# Fitting a nanobody to a DUF1257 protein

The surface covered by this nanobody had two parts: a helical face mixing hydrophobic and polar side chains, and a leucine-rich strand beside it. Both belonged to a DUF1257 domain-containing protein from Anaerolineaceae, of which the sequence here may be a single domain.

Target: MSHFSRIQTELMEKEYLLLALKDLGIEYQEGELTIQGFAGTTMPVEIRIPLKFSFDIGFRKGNNGYELVADWYGVRGLNRYQFLKKLKQRYAYHVTRAKLEKQGFALVEEEVKETGQIRLLLRRMQ

Starting nanobody: EVQLQESGGGLVQAGGSLRLSCAASGSSISNALMGWYRQAPGKQREVVAVIFIFDDTAYVDSVKGRFTISRDNAKNTVYLQMNSLKPEDTAVYYCNVGFFNRLGKEEWGKGTLVTVSS

This is the structural model for those sequences.
């Protein structure tokens, strides 16, 4: 009975993955860690996300980027498809920002005064 | 892999409009990070506009309000609508594709010349 599944994310770089998690307000632990599933089963992970009243989820490096791993039957309070969508959006922002900064441009958020909405701008860094 | 072909460049008078197209083949661009860059004679290539996955956009200040980047996933094509063109917009325009899931992987088109006369 282990119901661990591994979801390919194709997110290659740990640095951007962690920045994306921080943007989403998600606490995480790094190291040679494990997550637990049903019947005392375990899975090794590099990144563990503790969840309240739930099995934890984690990331481990696979052949094609990080894999999202959990025994999903025991995971509570998280929709994995919405989580991955938001995670990938923040990851892509950080990859793009790093690329543009090497080219001499900052990718910046600018608050729209009357609405509180955020706009994205490209600004020359000099 | 992904191949990019720009079209739509040409000669236009100041105040005019052009629409650049960047047709992609080899892979879908629906989840790609796409951009338009330009290089004027004697200058470094610079970013003009980017479109992210899920279609958020960003523009350099000099083109904001005049240029619009968009994506048509059915045609696997990215566009740059350029309005109110100025002589300083004269450059070779390049399409760029990057993949958020493959850092350091990117492809460039061959470019299309835009000339804006006064």
């Amino acid at each position: 009975m282990s119901h661990f599944s591994r979801i390919q994310t194709e997110l290659m770089e740990k640095e951007y993955l962690l920045l994306a998690l921080k943007d989403l307000g998600i606490e995480y632990q790094e190291g040679e860690l494990t997550i637990q599933g049903f019947a005392g089963t375990t899975m090794p992970v590099e990144i563990r996300i503790p969840l309240k009243f739930s099995f934890d989820i984690g990331f481990r490096k696979g052949n094609n980027g990080y894999e999202l791993v959990a025994d999903w039957y025991g995971v509570r309070g998280l929709n994995r498809y919405q989580f991955l969508k938001k995670l990938k959006q923040r990851y892509a922002y950080h990859v793009t920002r790093a690329k543009l900064e090497k080219q001499g441009f900052a990718l910046v958020e600018e608050e729209v005064k009357e609405t509180g909405q955020i706009r994205l701008l490209l600004r020359r860094m000099q | 892999e992904v191949q990019l072909q720009e079209s739509g460049g040409g000669l236009v008078q100041a105040g005019g409009s052009l629409r650049l197209s960047c047709a992609a083949s080899g892979s879908s661009i629906s989840n790609a990070l796409m951009g338009w860059y330009r290089q004027a004679p004697g200058k470094q290539r610079e970013v003009v506009a980017v479109i992210f996955i899920f279609d958020d956009t960003a523009y350099v200040d000099s083109v904001k309000g005049r240029f619009t980047i968009s994506r048509d996933n059915a045609k696997n094509t990215v566009y740059l609508q350029m309005n109110s063109l100025k002589p300083e917009d004269t450059a070779v325009y390049y399409c760029n594709v990057g993949f958020f899931n493959r850092l350091g992987k990117e492809e460039w088109g061959k470019g299309t010349l835009v000339t804006v006369s006064s």

Every structure and binding outcome below came from computer prediction, with nothing measured in a lab. Residues are numbered sequentially along each chain, without an antibody numbering scheme. At each step, a script edited the best design so far, called the baseline.

## CDR2 beside the target's strand

Step 1 was D56A, in the binder's CDR2 loop, where the aspartate only grazed target Q89 and L120. The alanine form was predicted to perform far better than the starting design and became the baseline.

A56 made no lasting contact, but binder D61 gained a salt bridge to target R123, and binder F100 settled against target V95. The likely benefit was removing a charge that sat near a hydrophobic surface with no partner to offset it.

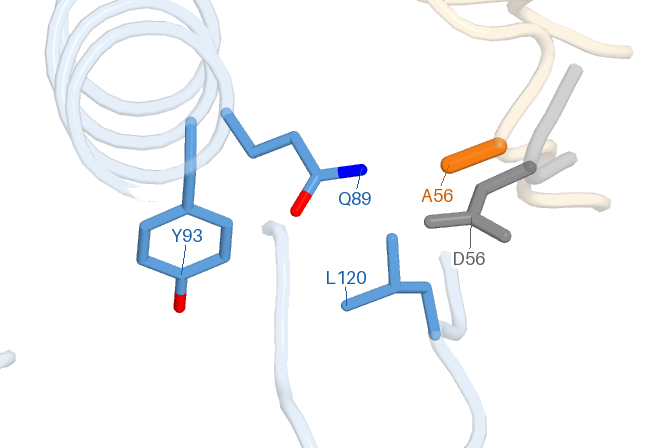
D56A with target Q89, Y93 and L120, showing the old side chain in gray, the new one in orange and target residues in blue. Throughout, dashed lines are the polar contacts of just the one model drawn; only those that persist from model to model count as bonds in the text.

Step 2, A58L, replaced an alanine resting on target L120 and L122. The computed binding call was much weaker than the baseline, so alanine stayed. The variant had no reliable docked arrangement, though leucine may simply have needed more room than the strand allowed.

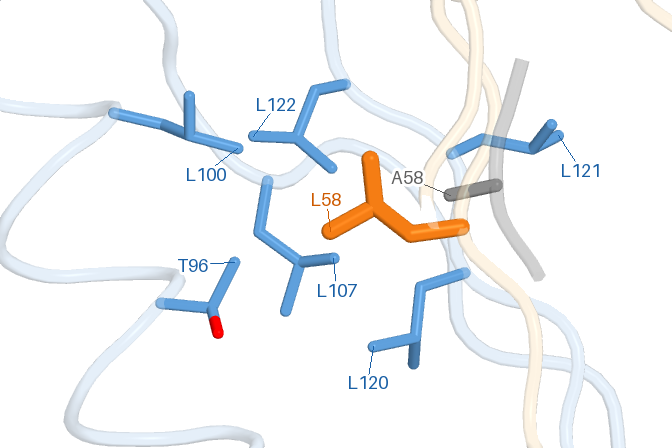
A58L among target T96, L100, L120 and L122.

## CDR3 and the target's loop

Step 3 was L103W, at a CDR3 leucine that touched target E13. On this prediction, the edit would weaken binding, and it was dropped. Tryptophan hydrogen-bonded to E13, but binder F52 lost target A92, and binder F100 traded target V95 for K88. The large ring probably disturbed more packing than its hydrogen bond repaid.

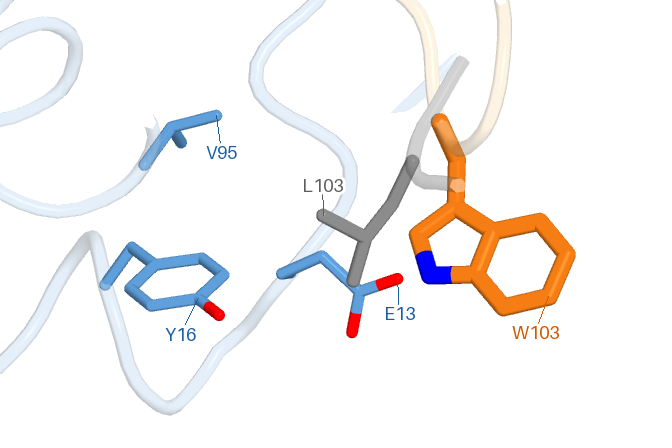
L103W near target E13, Y16 and V95.

## Across the strand and helix

Step 4, A58D, put an acid in place of the alanine lying against target L120 and L122. The variant was expected to bind far more weakly than the baseline and was discarded. Its placement on the target was uncertain. Burying a carboxylate among leucines would plausibly cost both space and favorable contact with water.

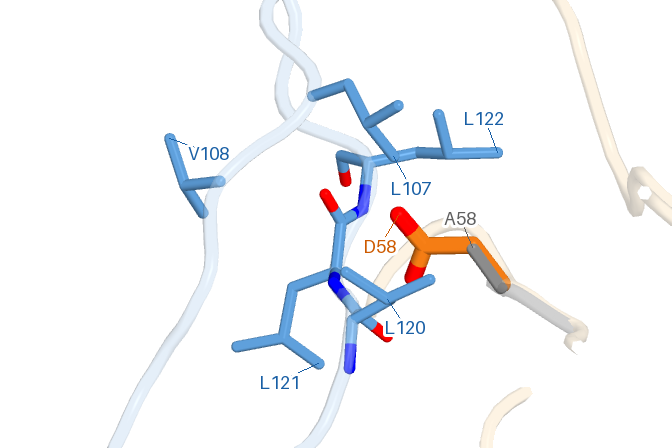
A58D laid onto the baseline's pose, with target L120, L121 and L122.

Step 5 paired F54Q with G98D. The phenylalanine had leaned on target K85 and Q89, while the CDR3 glycine had no stable contact. In the model, this form outperformed the baseline, and both edits were carried forward.

Q54 kept both contacts and added a hydrogen bond to the K85 backbone, while D98 formed a salt bridge with target K99. Both suited the polar parts of the helix, though neither could be credited alone.

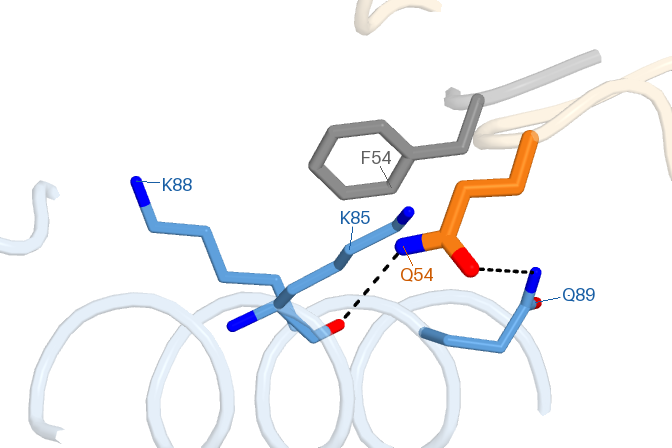
F54Q beside target K85, K88 and Q89.

Step 6 applied A58L to this new baseline, in which the alanine touched target L120, L121 and L122. Predicted binding fell sharply, and the edit was rejected. Again no dependable pose emerged, suggesting that the changes elsewhere had made no room for leucine.

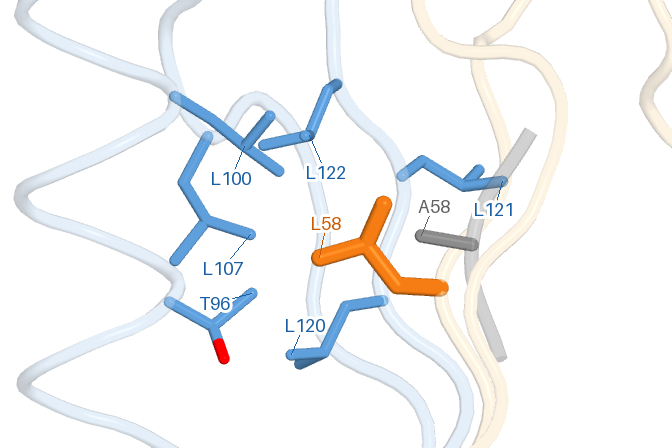
A58L with target T96, L100 and L120 through L122.

Step 7 combined V50W and Y59F. The valine had packed against target L100, and the tyrosine had shared a backbone hydrogen bond with target L122. By this prediction, the pair would make binding much weaker, so neither was kept.

W50 spread over target T96, K99 and L100, and F59 made backbone bonds to target L120 and L122. However, binder V47 lost its packing on target L100 and L122. Tryptophan may have wedged the surfaces apart, although the two edits were not tested separately.

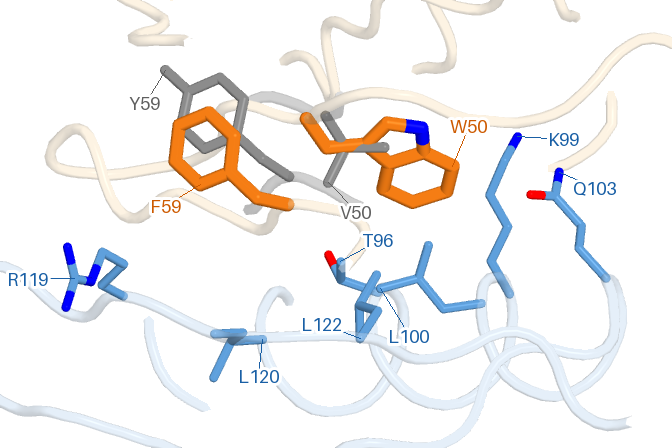
V50W and Y59F with target T96, K99, L100, R119, L120 and L122.

Step 8, F52G, removed a ring that spanned target A92, Y93, T96 and L120. The variant was modelled as binding far more weakly than the baseline, and phenylalanine stayed. Glycine held none of those contacts, and binder Q54 lost its hydrogen bond to target K85. The ring had probably filled the space between helix and strand, a role that new contacts elsewhere could not replace.

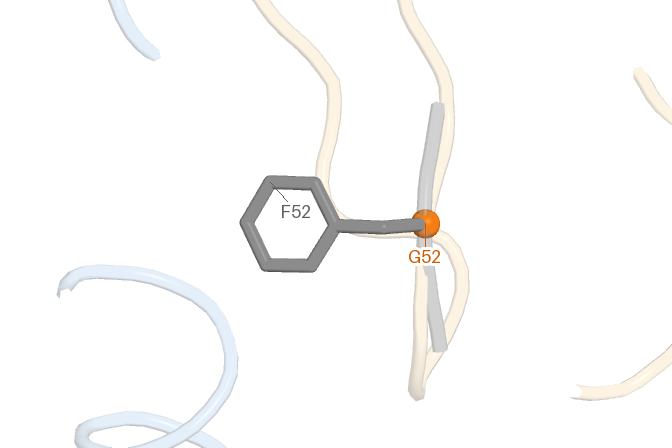
F52G, with the old binder laid onto the new pose and no target residue close enough to draw.

## CDR3 along the helix

Step 9 brought L103Y and E106W together. The leucine had touched target E13, and the glutamate had formed a salt bridge with target K99. This form was predicted to perform far worse than the baseline and was set aside. Y103 shifted to target M12, while W106 lay against K99 without balancing its charge. The lost salt bridge was a likely cause, though an aromatic ring at binder position 103 may also have hurt, as in step 3.

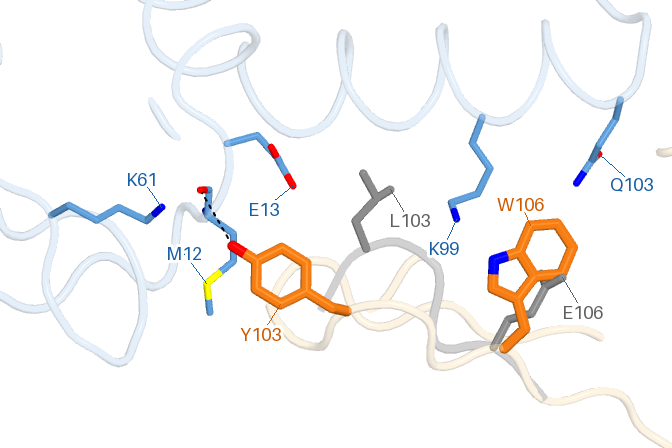
L103Y and E106W near target M12, E13 and K99, with the old binder laid onto the new pose.

Step 10, D98E, lengthened an acid that already touched target K99 and formed a salt bridge with it. The computed call was improved binding, and E98 joined the baseline.

The salt bridge survived, and over at the strand, binder T57 gained a backbone hydrogen bond to target I118 while binder D61 packed against target L121. One extra methylene may have let the acid reach the lysine while the nanobody sat more comfortably along the strand.

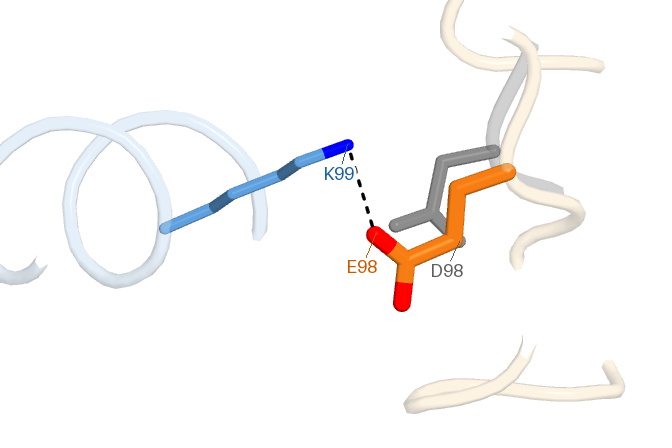
D98E beside target K99.

Step 11 made E98T and E106T, replacing both glutamates that paired with target K99. On this prediction, binding would be weaker, so both acids stayed. T98 still touched the lysine and T106 hardly reached it, while binder T57 lost its backbone bonds to target I118 and L120. Short, neutral threonines apparently could not substitute for charge pairing.

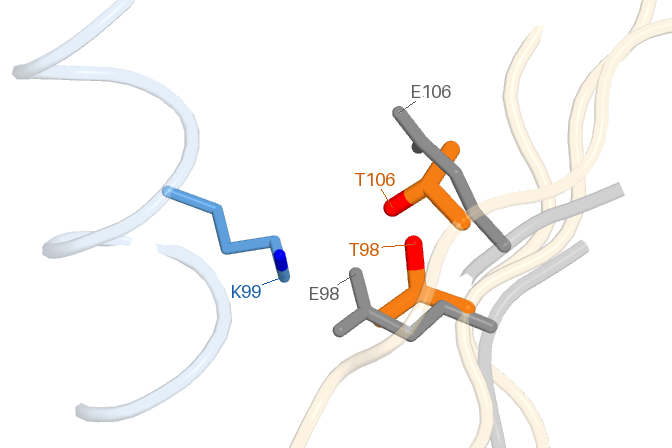
E98T and E106T around target K99.

Step 12 combined N96D and F100N. The asparagine had hydrogen-bonded to target K99, and the phenylalanine had covered target A92 and V95. Variant and baseline were expected to bind about equally, and the baseline stood.

D96 formed a salt bridge with K99, and N100 hydrogen-bonded to the backbone of target E10 and touched M12. Polar gains may have offset lost hydrophobic packing, or each edit may have mattered little.

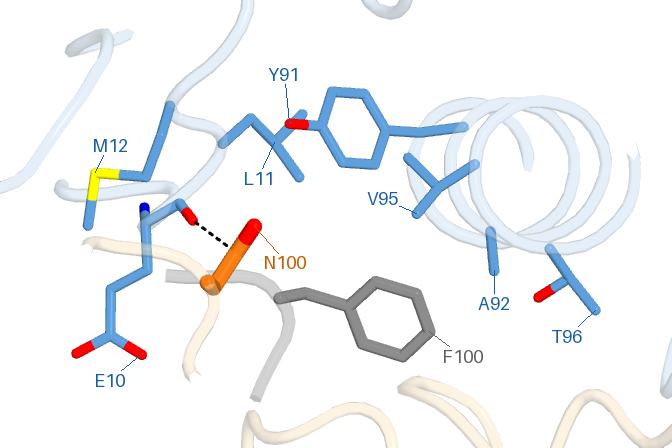
F100N with target E10, M12, A92 and V95.

## Where the binder's loops meet helix and strand

Step 13 tried A58L with E98 in place, the alanine still sitting on target L120 and L122. The leucine form fared far worse than the baseline in the prediction and was dropped. This time it could be placed, touching target T96 as well as both leucines, while binder D55 lost a hydrogen bond to target Q117. Crowding remained the simplest reading of every substitution here, despite the added contact.

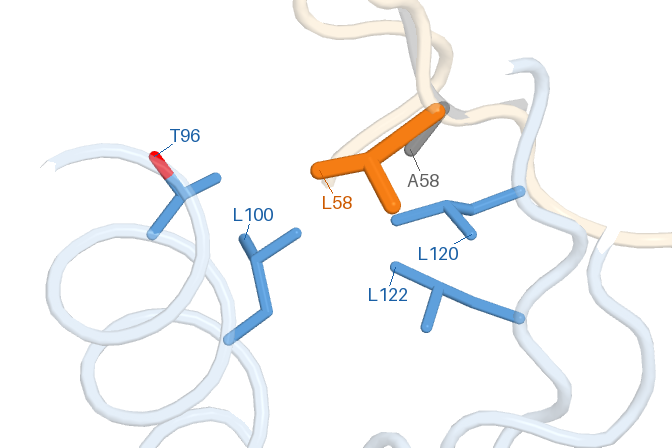
A58L between target T96, L100, L120 and L122.

Step 14 was F52E, at the ring that contacted target A92, Y93, T96 and L120. Modelled binding weakened, and the baseline was retained. Glutamate kept only the A92 contact. Like glycine, it seemed unable to supply the broad nonpolar surface that linked helix and strand.

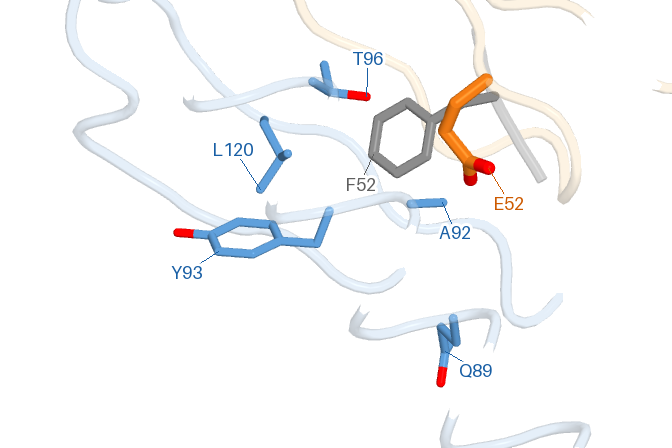
F52E with target A92, Y93, T96 and L120.

Step 15 paired Q54F with F100L. The glutamine had touched target K85 and bonded to its backbone, while the phenylalanine had rested on target A92 and V95. These edits were predicted to make binding weaker and were not kept.

F54 packed against target K85 and Q89 without the hydrogen bond, and the new leucine touched target Y91 and A92 but missed V95. Either loss could have contributed. The result fitted a preference for glutamine at binder position 54 without isolating it.

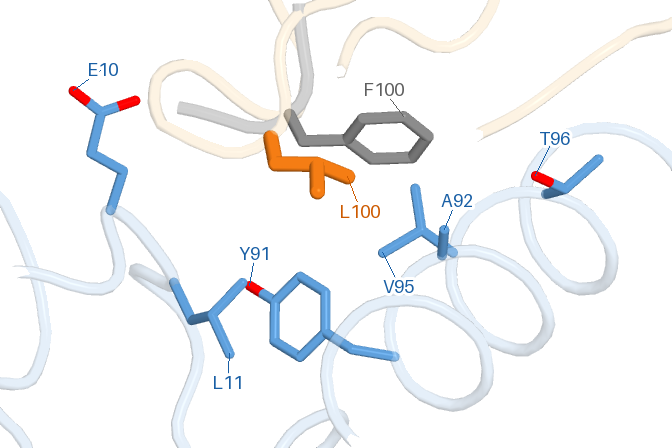
F100L near target Y91, A92 and V95.

Step 16, A56E, replaced an alanine that only brushed target Q89 and I118. The variant was expected to bind far more weakly than the baseline, so alanine stayed. E56 hydrogen-bonded to Q89 and lay against target L120, but binder T57 lost its backbone bonds to target I118 and L120. Together with step 1, this suggested that an acid was poorly tolerated beside the hydrophobic strand, even with a hydrogen-bond partner.

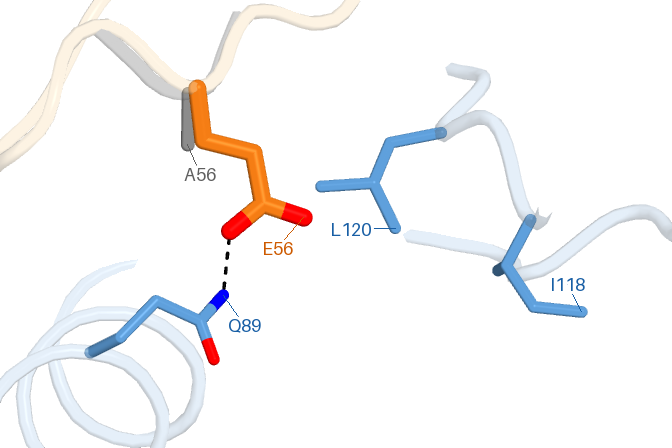
A56E beside target Q89, I118 and L120.

## The whole interface

The best design carried F54Q, D56A and G98E, the last reached by way of aspartate. It was predicted to bind far better than the start, with a confidently modelled interface.

Final nanobody: EVQLQESGGGLVQAGGSLRLSCAASGSSISNALMGWYRQAPGKQREVVAVIFIQDATAYVDSVKGRFTISRDNAKNTVYLQMNSLKPEDTAVYYCNVEFFNRLGKEEWGKGTLVTVSS

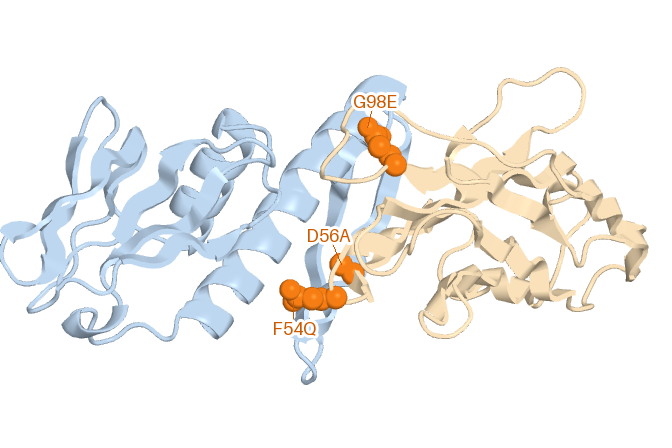
The final complex, with the target in pale blue, the binder in pale orange and the side chains changed from the start as orange spheres.

Along the target's strand, the predictions favored backbone pairing from binder T57, Y59 and D61 to target I118, L120 and L122, with small, neutral alanines at binder positions 56 and 58. Between strand and helix, they favored the aromatic ring of binder F52. Binder framework residues Y37, E46 and V47 also met the target but were never varied.

On the helix, the predictions favored acids at binder positions 98 and 106 facing target K99, with glutamate ahead of aspartate at 98. Support for binder E106, Q54 and V50 came only from paired edits, and the need for a ring at binder position 100 remained unsettled. The binder changes to avoid were an acid at 56, bulk or charge at 58, loss of the ring at 52, and tryptophan at 103 and possibly at 50.